# Nanobody substitutions against a BLUF domain-containing protein

The site on this BLUF domain-containing protein mixes charged side chains, hydrophobic ones and backbone polar groups across helices, strands and loops. A binder has to cover the nonpolar surface without leaving buried charges or hydrogen-bonding groups unpartnered. The binder here is a nanobody, numbered sequentially along its chain, as is the target. All structures and binding effects are computed, and none is measured.

Target sequence: MDASKPRLCRLIYFSSVSSHLQESDLDDILAESIKRNERDGITGLLAYDEFNFMQVLEGEEDAVNRLYLGITADPRHQDVRLIQYEQIDHCQFDDWAMALAKLPEVPGNYINKLYGGFKPQLFSTRDALIYFNFLRNYLKRAA

Starting nanobody: QVQLQESGGGLVQPGGSLRLSCAASGTTFGLYLLGWYRQAPGKERELVASITRSGKAEYAESVEGRFTISRDNVKNTLYLQMNSLKPEDTAMYYCRDDSSRSWGQGTQVTVSS

The predicted pose of the binder on its target:
């Protein structure tokens, strides 16, 4: 290991939306996230529905930790819960500064079938990783 | 992958106007933050203007009041109306989807007498 290099990490969390946000509010919040992630060298994916967020973030450990602390203090997020924090050698979800999916029912989404929909409060770490791998592949093909 | 294609560049006199267009194709899922960037010879690429999907725009100080960014979410097309052009606006102009970090190939704008 090269101890002189900043360590990369992956962080997955879910949260509840604090109120019924308008679609335009979500677009603006996501644009802010894209700008911040581009500036700070963070990449990731955000899955959401009307009531829930689940997000994977990858980047330098200090930057990701600062961002996560900001998320936990943000009143727009409720019931924030960390699903995974892991030091990594290489980013896996780094095609985007932040790609967003309001989740359609897509064929082959095993985790949605298993839980009867997008229910990140019930996902294990393995479930969340499977979910984001599926989402990454879907977005690459849809791209 | 989103594919971006700019058009509308050209040669124009100082004080003139141009309208740039950027057509997005391939997959156009998201497009939450689109921007126009420019790069003059020997300089770093800089943000000119950005616009969210809801229509909220931001501008570099050097172009505010002269340039207007807009987008058509049905056609997935980004626009830049450039008025009162100055020689210092001469640059290659690029369209970018900031979410996917995808770039167009650029369109040249040259402002000279």
């Amino acid at each position: 290991m090269d101890a002189s290099k900043p360590r990369l990490c992956r962080l997955i969390y879910f949260s509840s939306v604090s109120s019924h946000l308008q679609e335009s509010d979500l677009d603006d919040i996501l644009a802010e996230s894209i700008k911040r992630n581009e500036r700070d060298g963070i990449t990731g994916l955000l899955a959401y529905d009307e009531f829930n967020f689940m997000q994977v973030l990858e980047g330098e450990e200090d930057a990701v930790n600062r961002l996560y602390l900001g998320i936990t203090a943000d009143p727009r997020h409720q019931d924030v819960r960390l699903i995974q924090y892991e030091q990594i050698d290489h980013c896996q979800f780094d095609d985007w500064a932040m790609a967003l999916a309001k989740l359609p029912e897509v064929p082959g989404n095993y985790i949605n079938k298993l839980y009867g929909g997008f229910k990140p409060q019930l996902f294990s770490t393995r479930d969340a990783l499977i979910y984001f791998n599926f989402l990454r592949n879907y977005l690459k093909r849809a791209a | 992958q989103v594919q971006l294609q700019e058009s509308g560049g050209g040669l124009v006199q100082p004080g003139g106007s141009l309208r740039l267009s950027c057509a997005a194709s391939g997959t156009t899922f998201g497009l939450y933050l689109l921007g126009w960037y420019r790069q003059a010879p020997g300089k770093e690429r800089e943000l000119v203007a950005s616009i969210t999907r809801s229509g909220k725009a931001e501008y570099a100080e050097s172009v505010e009041g002269r340039f207007t960014i807009s987008r058509d979410n049905v056609k997935n097309t980004l626009y830049l109306q450039m008025n009162s052009l100055k020689p210092e606006d001469t640059a290659m102009y690029y369209c970018r989807d900031d979410s996917s970090r995808s770039w167009g190939q650029g369109t040249q704008v040259t402002v000279s007498s």

Each step makes substitutions in the parent sequence, meaning the best design so far, and is compared with it. Substitutions always belong to the binder. The starting nanobody has no reliably modelled position on the target.

Step 1. The predicted effect on affinity of L33E with S100G is detrimental. The first puts a charge in place of a hydrophobic CDR1 side chain, and the second makes CDR3 more flexible. Neither parent nor variant docks convincingly, so contacts cannot explain the difference. The starting sequence remains the parent.

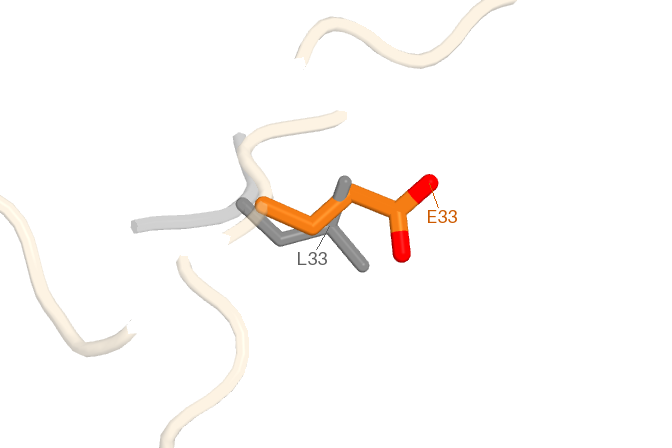
L33E with the old binder laid onto the new pose, the old side chain gray and the new one orange; target residues, blue in these close-ups, are too distant to be drawn here. In every panel, a dashed line is a polar contact in that particular model; the text goes by what most predictions agree on, which may be fewer bonds.

Step 2. Think of T28I with D98S as a predicted upgrade to binding. A defined complex now appears, with the binder's Ser98 in CDR3 hydrogen bonding to the target's Glu38, while Ile28 in CDR1 makes no consistent contact. An aspartate at 98 would probably be repelled by that glutamate, whereas a neutral hydroxyl can donate to it, though neither substitution is tested alone. Both are carried forward.

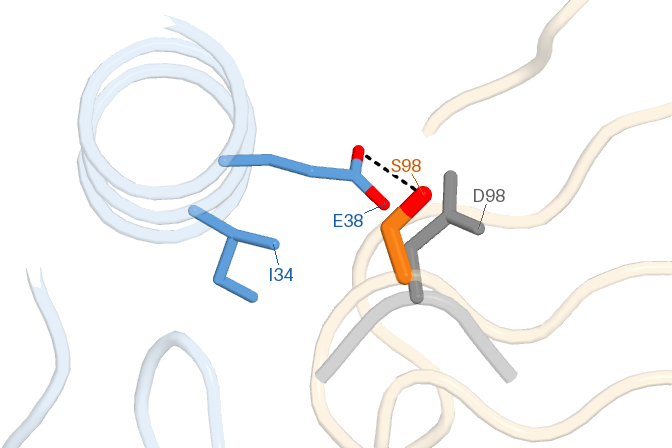
D98S with the target's Ile34 and Glu38.

Step 3. The variant with L33I and S99M, set against the parent sequence, is predicted to be a far weaker binder. The parent's Leu33 rests against the target's Ile34 and Lys35. Its Ser99 also meets Ile34 and hydrogen bonds to the backbone of the target's Ala97 and Met98. The variant loses its defined placement, perhaps because both substitutions reshape the cover over Ile34, and is dropped.

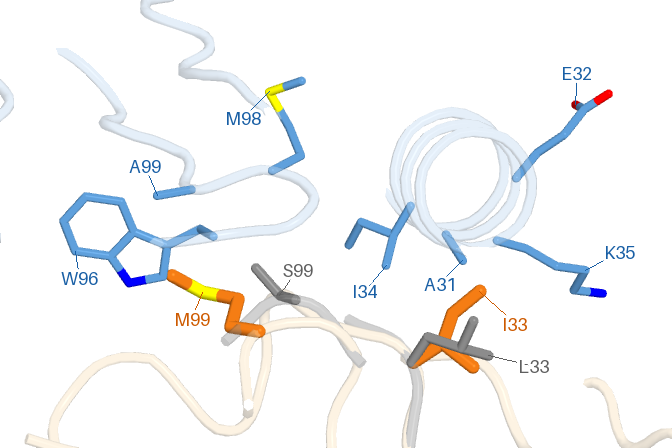
S99M and L33I laid onto the earlier pose, with target residues including Ile34, Lys35, Trp96 and Met98.

Step 4. With L33S and T52N in place, the binder is expected to bind much worse. Serine is too short to reproduce the leucine's contact with the target's Ile34 and Lys35. In CDR2, asparagine puts a polar amide where Thr52 touches the methyl group of the target's Ala31. Either loss of nonpolar surface could explain why the complex becomes uncertain, and neither substitution is kept.

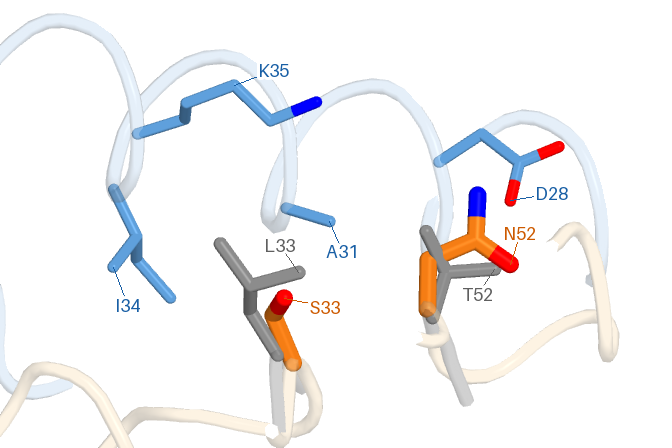
L33S and T52N laid onto the earlier pose, with the target's Asp28, Ala31, Ile34 and Lys35.

Step 5. Were the binder to take on Y32I and R53K, the predicted result would be an improvement in binding. The binder's Tyr32 lies against the target's Asp27, Leu30, Ile34 and Leu100 and hydrogen bonds to its Tyr48. Ile32 gives up Asp27 and the hydrogen bond but adds Ala31, so a compact aliphatic group may suit this hydrophobic patch better. Lys53 only grazes the target's Asp27, which Arg53 contacts more fully. The pair enters the parent sequence.

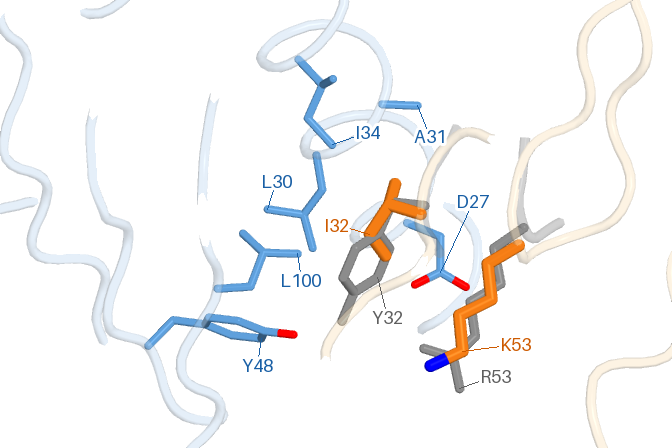
Y32I and R53K with the target's Asp27, Leu30, Ala31, Ile34, Tyr48 and Leu100.

Step 6. When K56R and S99T are introduced into the parent sequence, predicted binding declines sharply. The binder's Lys56 has only a marginal contact with the target's Asp28, whereas Ser99 is bonded to the backbone of the target's Ala97 and Met98. Threonine's branch close to the main chain might disturb that pairing, but the variant cannot be placed well enough to tell. It is set aside.

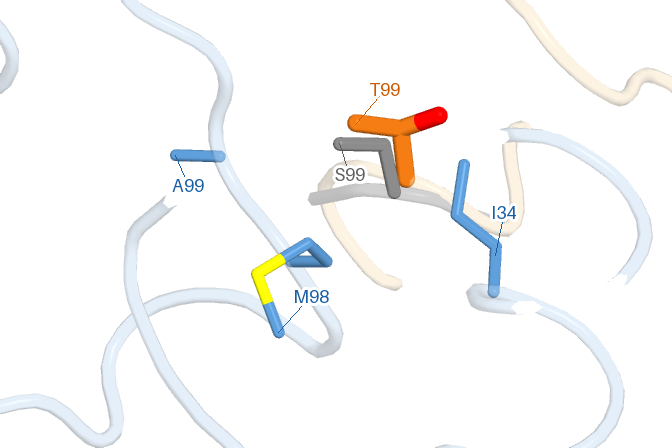
S99T with the target's Ile34, Met98 and Ala99.

Step 7. The predicted effect on affinity of S54R with R101K is detrimental. The binder's Ser54 hydrogen bonds to the target's Asp28, while the longer Arg54 lies against the target's Ser24 and Asp27 without forming a salt bridge. Lys101 keeps the arginine's bond to the backbone of the target's Asp94 and its contact with Ala97, and adds Trp96. The lost bond at 54 is the more visible cost, though not a proven cause. The parent stands.

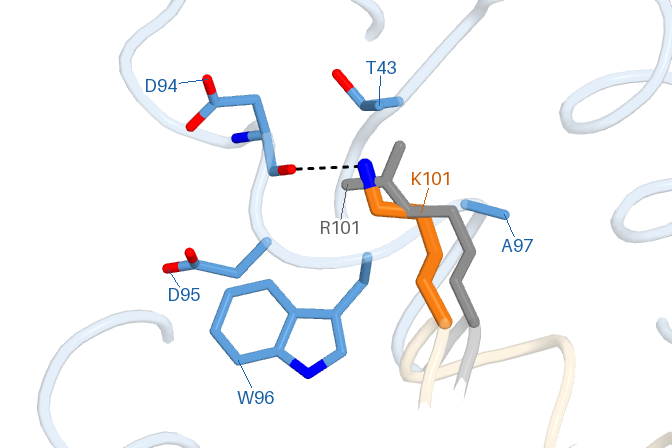
R101K with the target's Thr43, Asp94, Asp95, Trp96 and Ala97.

Step 8. Think of T52K with R96K as a large predicted downgrade to binding. The parent's Arg96 forms a salt bridge with the target's Glu38, and lysine keeps the charge but lacks the broad hydrogen-bonding edge of a guanidinium group. Lys52 brings a long, charged side chain to a small nonpolar contact at the target's Ala31. Either could account for the loss of a dependable pose, and both are discarded.

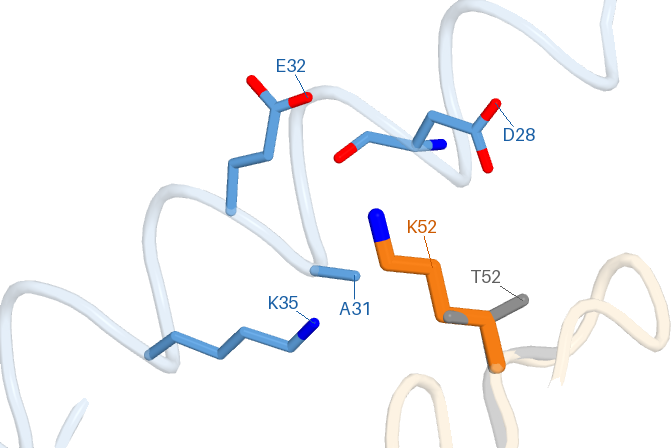
T52K laid onto the earlier pose, with the target's Asp28, Ala31, Glu32 and Lys35.

Step 9. The variant with T27Y and S100I, set against the parent sequence, is a weaker binder by prediction. Tyr27 loses the threonine's contact with the target's Ala143. Ile100 merely brushes the target's Trp96, where serine brushes both Asp95 and Trp96, so the added bulk finds little to cover. The binder's Ser99 also loses a hydrogen bond to the backbone of the target's Met98, suggesting that CDR3 shifts. Neither substitution is retained.

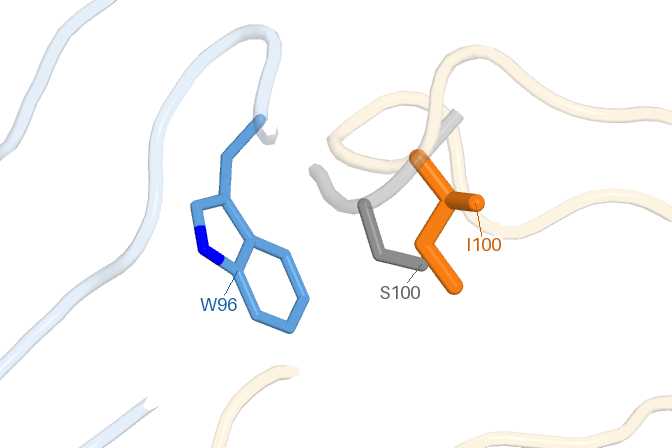
S100I with the target's Trp96.

Step 10. With G30R and S99L in place, the binder is expected to bind far worse. The binder's Gly30 has no regular partner on the target, but it may permit a CDR1 shape that arginine disfavors. Leu99 removes the serine hydroxyl beside the backbone of the target's Met98. No trustworthy complex remains to separate these possibilities, and the parent is unchanged.

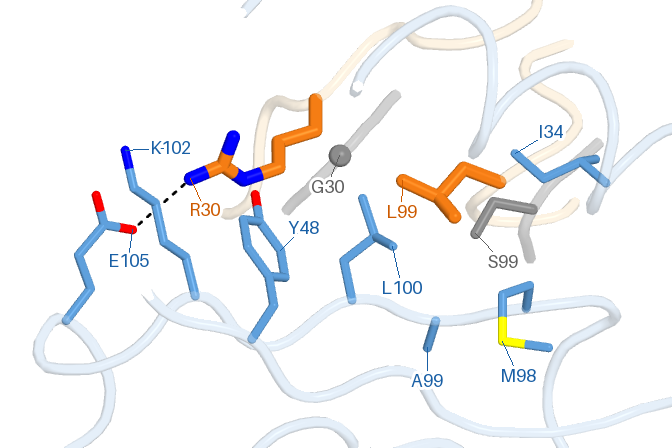
S99L and G30R with target residues including Ile34, Tyr48, Met98, Leu100, Lys102 and Glu105.

Step 11. Were the binder to take on I32L and S100T, the predicted result would be a loss of binding. Leu32 still meets the target's Leu30, Ile34 and Leu100 but misses Ala31, which suggests that the position of the branch matters here. Thr100 makes fuller contact with the target's Trp96 than serine does, without rescuing the pair. Ile32 and Ser100 stay in the parent.

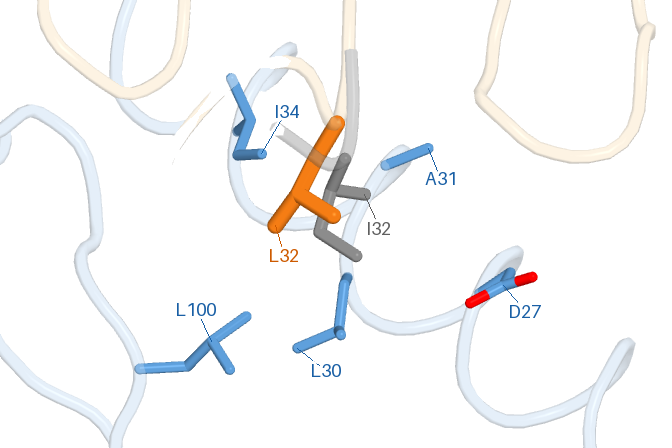
I32L with the target's Asp27, Leu30, Ala31, Ile34 and Leu100.

Step 12. When F29N and S99Q are introduced into the parent sequence, predicted binding improves greatly. Asn29 gives up the phenylalanine's contacts with the target's Tyr138 and Leu139 and has no stable partner yet. Gln99 retains the target's Ile34, the main-chain pairing with Ala97 and a bond to the Met98 backbone, but loses the main-chain pairing with Met98. The binder's Arg101 gains the target's Thr43 and Trp96, while Ile32 loses the target's Leu100. These exchanges do not explain so large a gain. Both substitutions are carried forward.

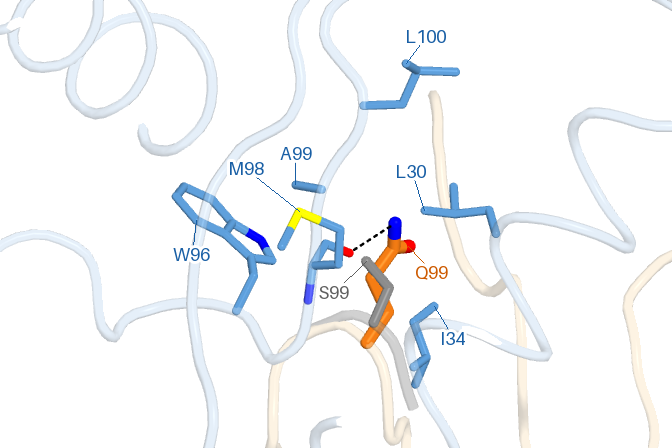
S99Q with the target's Leu30, Ile34, Trp96, Met98, Ala99 and Leu100.

Step 13. The predicted effect on affinity of S54N with Q99F is detrimental. Asn54 preserves the hydrogen bond to the target's Asp28 and adds one to its Ser24 backbone. Phe99 fits against the target's Ile34, Trp96 and Ala99, so there is room for bulk, but the bonds to the Ala97 and Met98 backbone disappear. The binder's Ser98 also loses the target's Glu38. Nonpolar contact seems a poor exchange for these bonds, and the pair is dropped.

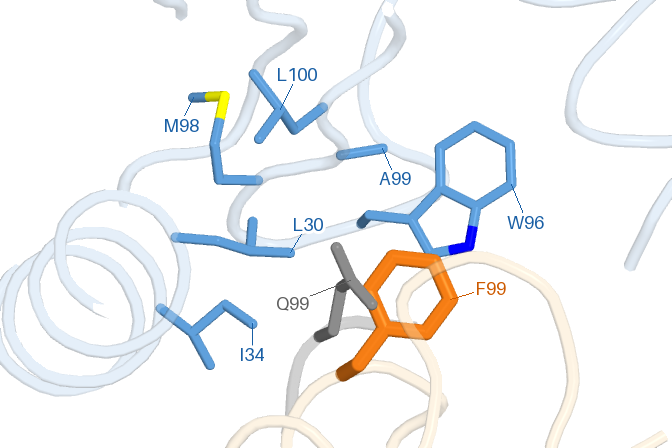
Q99F with the target's Leu30, Ile34, Trp96, Met98, Ala99 and Leu100.

Step 14. Think of L31F with T52I as a predicted upgrade to binding. Phe31, like the leucine it replaces, has no persistent target contact. Ile52 meets the target's Ala31 as threonine does, with a wholly nonpolar side chain. Elsewhere, the binder's Ile28 settles against the target's Trp96, Ala99 and Leu139, while Ser54 loses its hydrogen bond and Lys56 its salt bridge to the target's Asp28. The new hydrophobic contact may outweigh those losses. Both substitutions join the parent sequence.

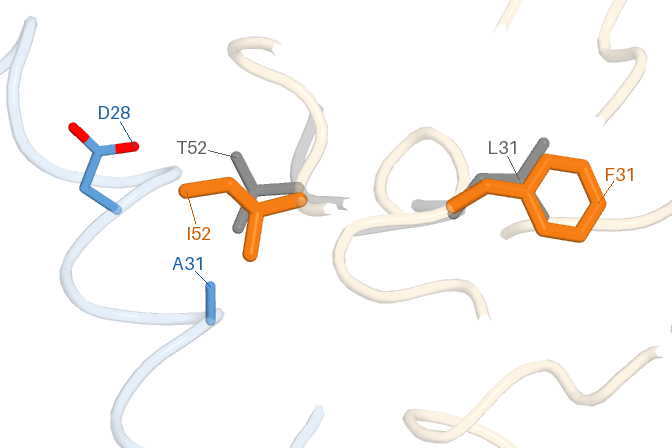
T52I and L31F with the target's Asp28 and Ala31.

Step 15. The variant with I28L and N29Y, set against the parent sequence, is predicted to be a weaker binder. Leu28 leaves the target's Trp96, Ala99, Leu139 and Ala143 for Tyr138 and Ala142. The parent's Asn29 by now touches the target's Leu30 and Leu100 and hydrogen bonds to the Leu100 backbone. Tyr29 lies along the target's Leu100, Ala101 and Lys102 without that bond. The binder's Lys53 also loses the salt bridge it has come to make with the target's Asp27, so CDR1 and CDR2 both appear less well seated. The parent stands.

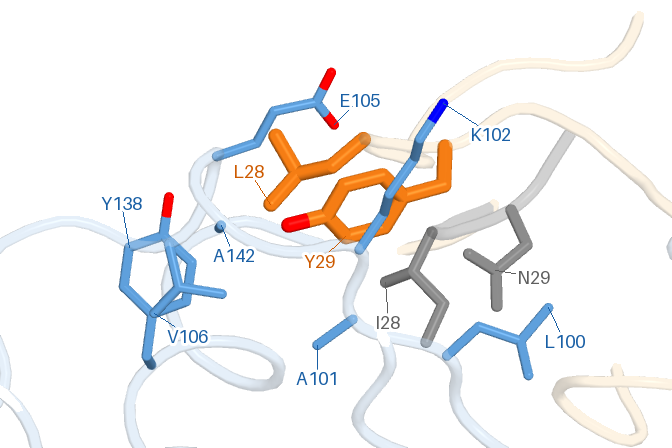
N29Y and I28L with target residues including Leu100, Ala101, Lys102, Tyr138 and Ala142.

Step 16. With I28Y and I52L in place, the binder is expected to bind about the same. Tyr28 keeps the target's Leu139 and Ala143, and trades Trp96 and Ala99 for Ala142 and a hydrogen bond to Glu105. Leu52 only skims the target's Ala31 and Lys35, and the binder's Leu33 loses the target's Ile34. The new bond may offset the looser packing, but with no net gain the parent is kept.

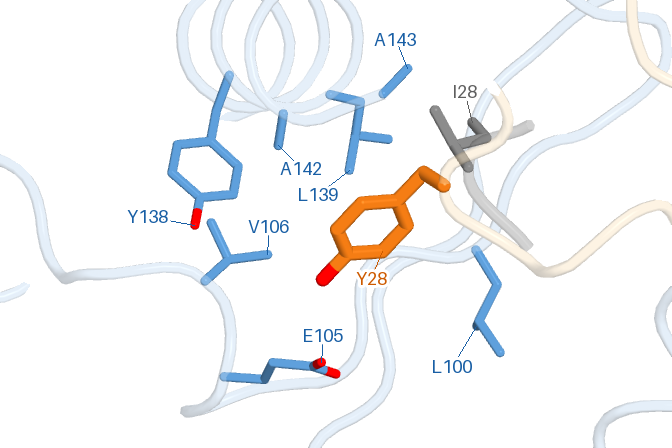
I28Y with target residues including Glu105, Leu139, Ala142 and Ala143.

Step 17. Were the binder to take on I28M and K53N, the predicted result would be a large loss of binding. Met28 holds the target's Trp96 and Leu139 but not Ala99 or Ala143. Asn53, shorter than lysine and uncharged, replaces the salt bridge to the target's Asp27 with a faint contact, and the binder's Ile32 loses Asp27 too. The missing charge pair is a likely contributor, alongside the thinner packing. Neither substitution is kept.

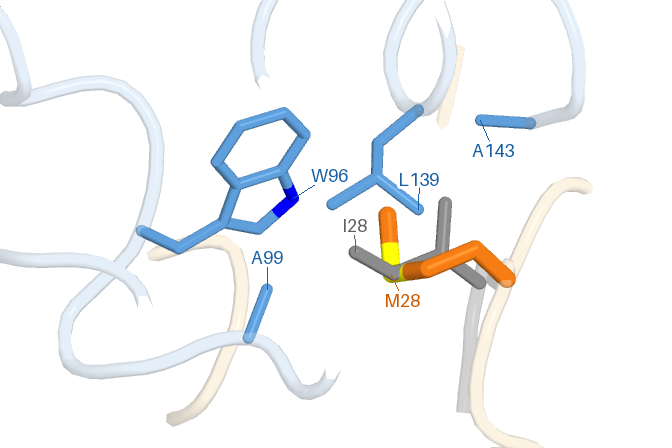
I28M with the target's Trp96, Ala99, Leu139 and Ala143.

Step 18. When K53Y and S98H are introduced into the parent sequence, predicted binding declines steeply. Tyr53 hardly reaches the target's Asp27 and cannot form the salt bridge. His98 keeps the hydrogen bond to the target's Glu38 and also leans against it, but the binder's Ile28 slips off the target's Trp96, Ala99 and Ala143. As in step 17, a large loss accompanies both removal of the charge at 53 and poorer packing at 28, so the causes remain entangled. The pair is dropped.

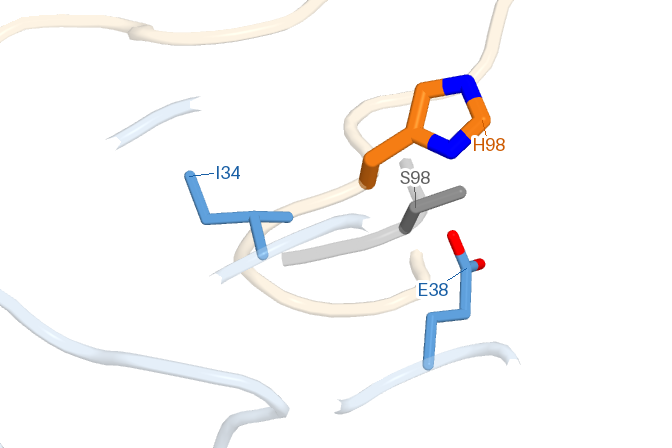
S98H with the target's Ile34 and Glu38.

The best design overall comes from step 14 and carries T28I, F29N, L31F, Y32I, T52I, R53K, D98S and S99Q. It is predicted to bind far better than the starting nanobody, with a confidently modelled interface.

Final nanobody: QVQLQESGGGLVQPGGSLRLSCAASGTINGFILLGWYRQAPGKERELVASIIKSGKAEYAESVEGRFTISRDNVKNTLYLQMNSLKPEDTAMYYCRDSQSRSWGQGTQVTVSS

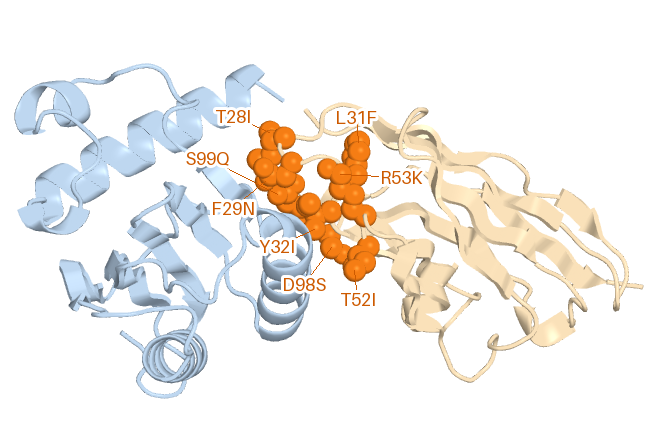
The whole final complex, with the target pale blue, the binder pale orange and side chains that differ from the start as orange spheres.

Because every step pairs substitutions, the preferences at individual positions are inferences. The predictions favor aliphatic cover for the target's helical Leu30, Ala31 and Ile34, supplied by the binder's Ile32, Leu33 and Ile52. They also favor Ile28 against the target's Trp96, Ala99, Leu139 and Ala143, with tyrosine a possible alternative.

Around that cover, the favored design matches charges: the binder's Lys53 with the target's Asp27, Glu58 with the target's Lys35, and Arg96 with the target's Glu38, which also takes a hydrogen bond from the neutral Ser98. The target's backbone finds polar partners in the binder's Asn29 at Leu100, Gln99 at Ala97 and Met98, and Arg101 at Asp94.

The predictions argue against removing the positive charge at binder position 53, returning an acid to 98, replacing Leu33, or putting asparagine or lysine at 52. They offer no support for replacing Ser100, or for a hydrophobic or β-branched residue at 99, where the favored side chain is polar and leaves the pairing with the target's Ala97 backbone intact.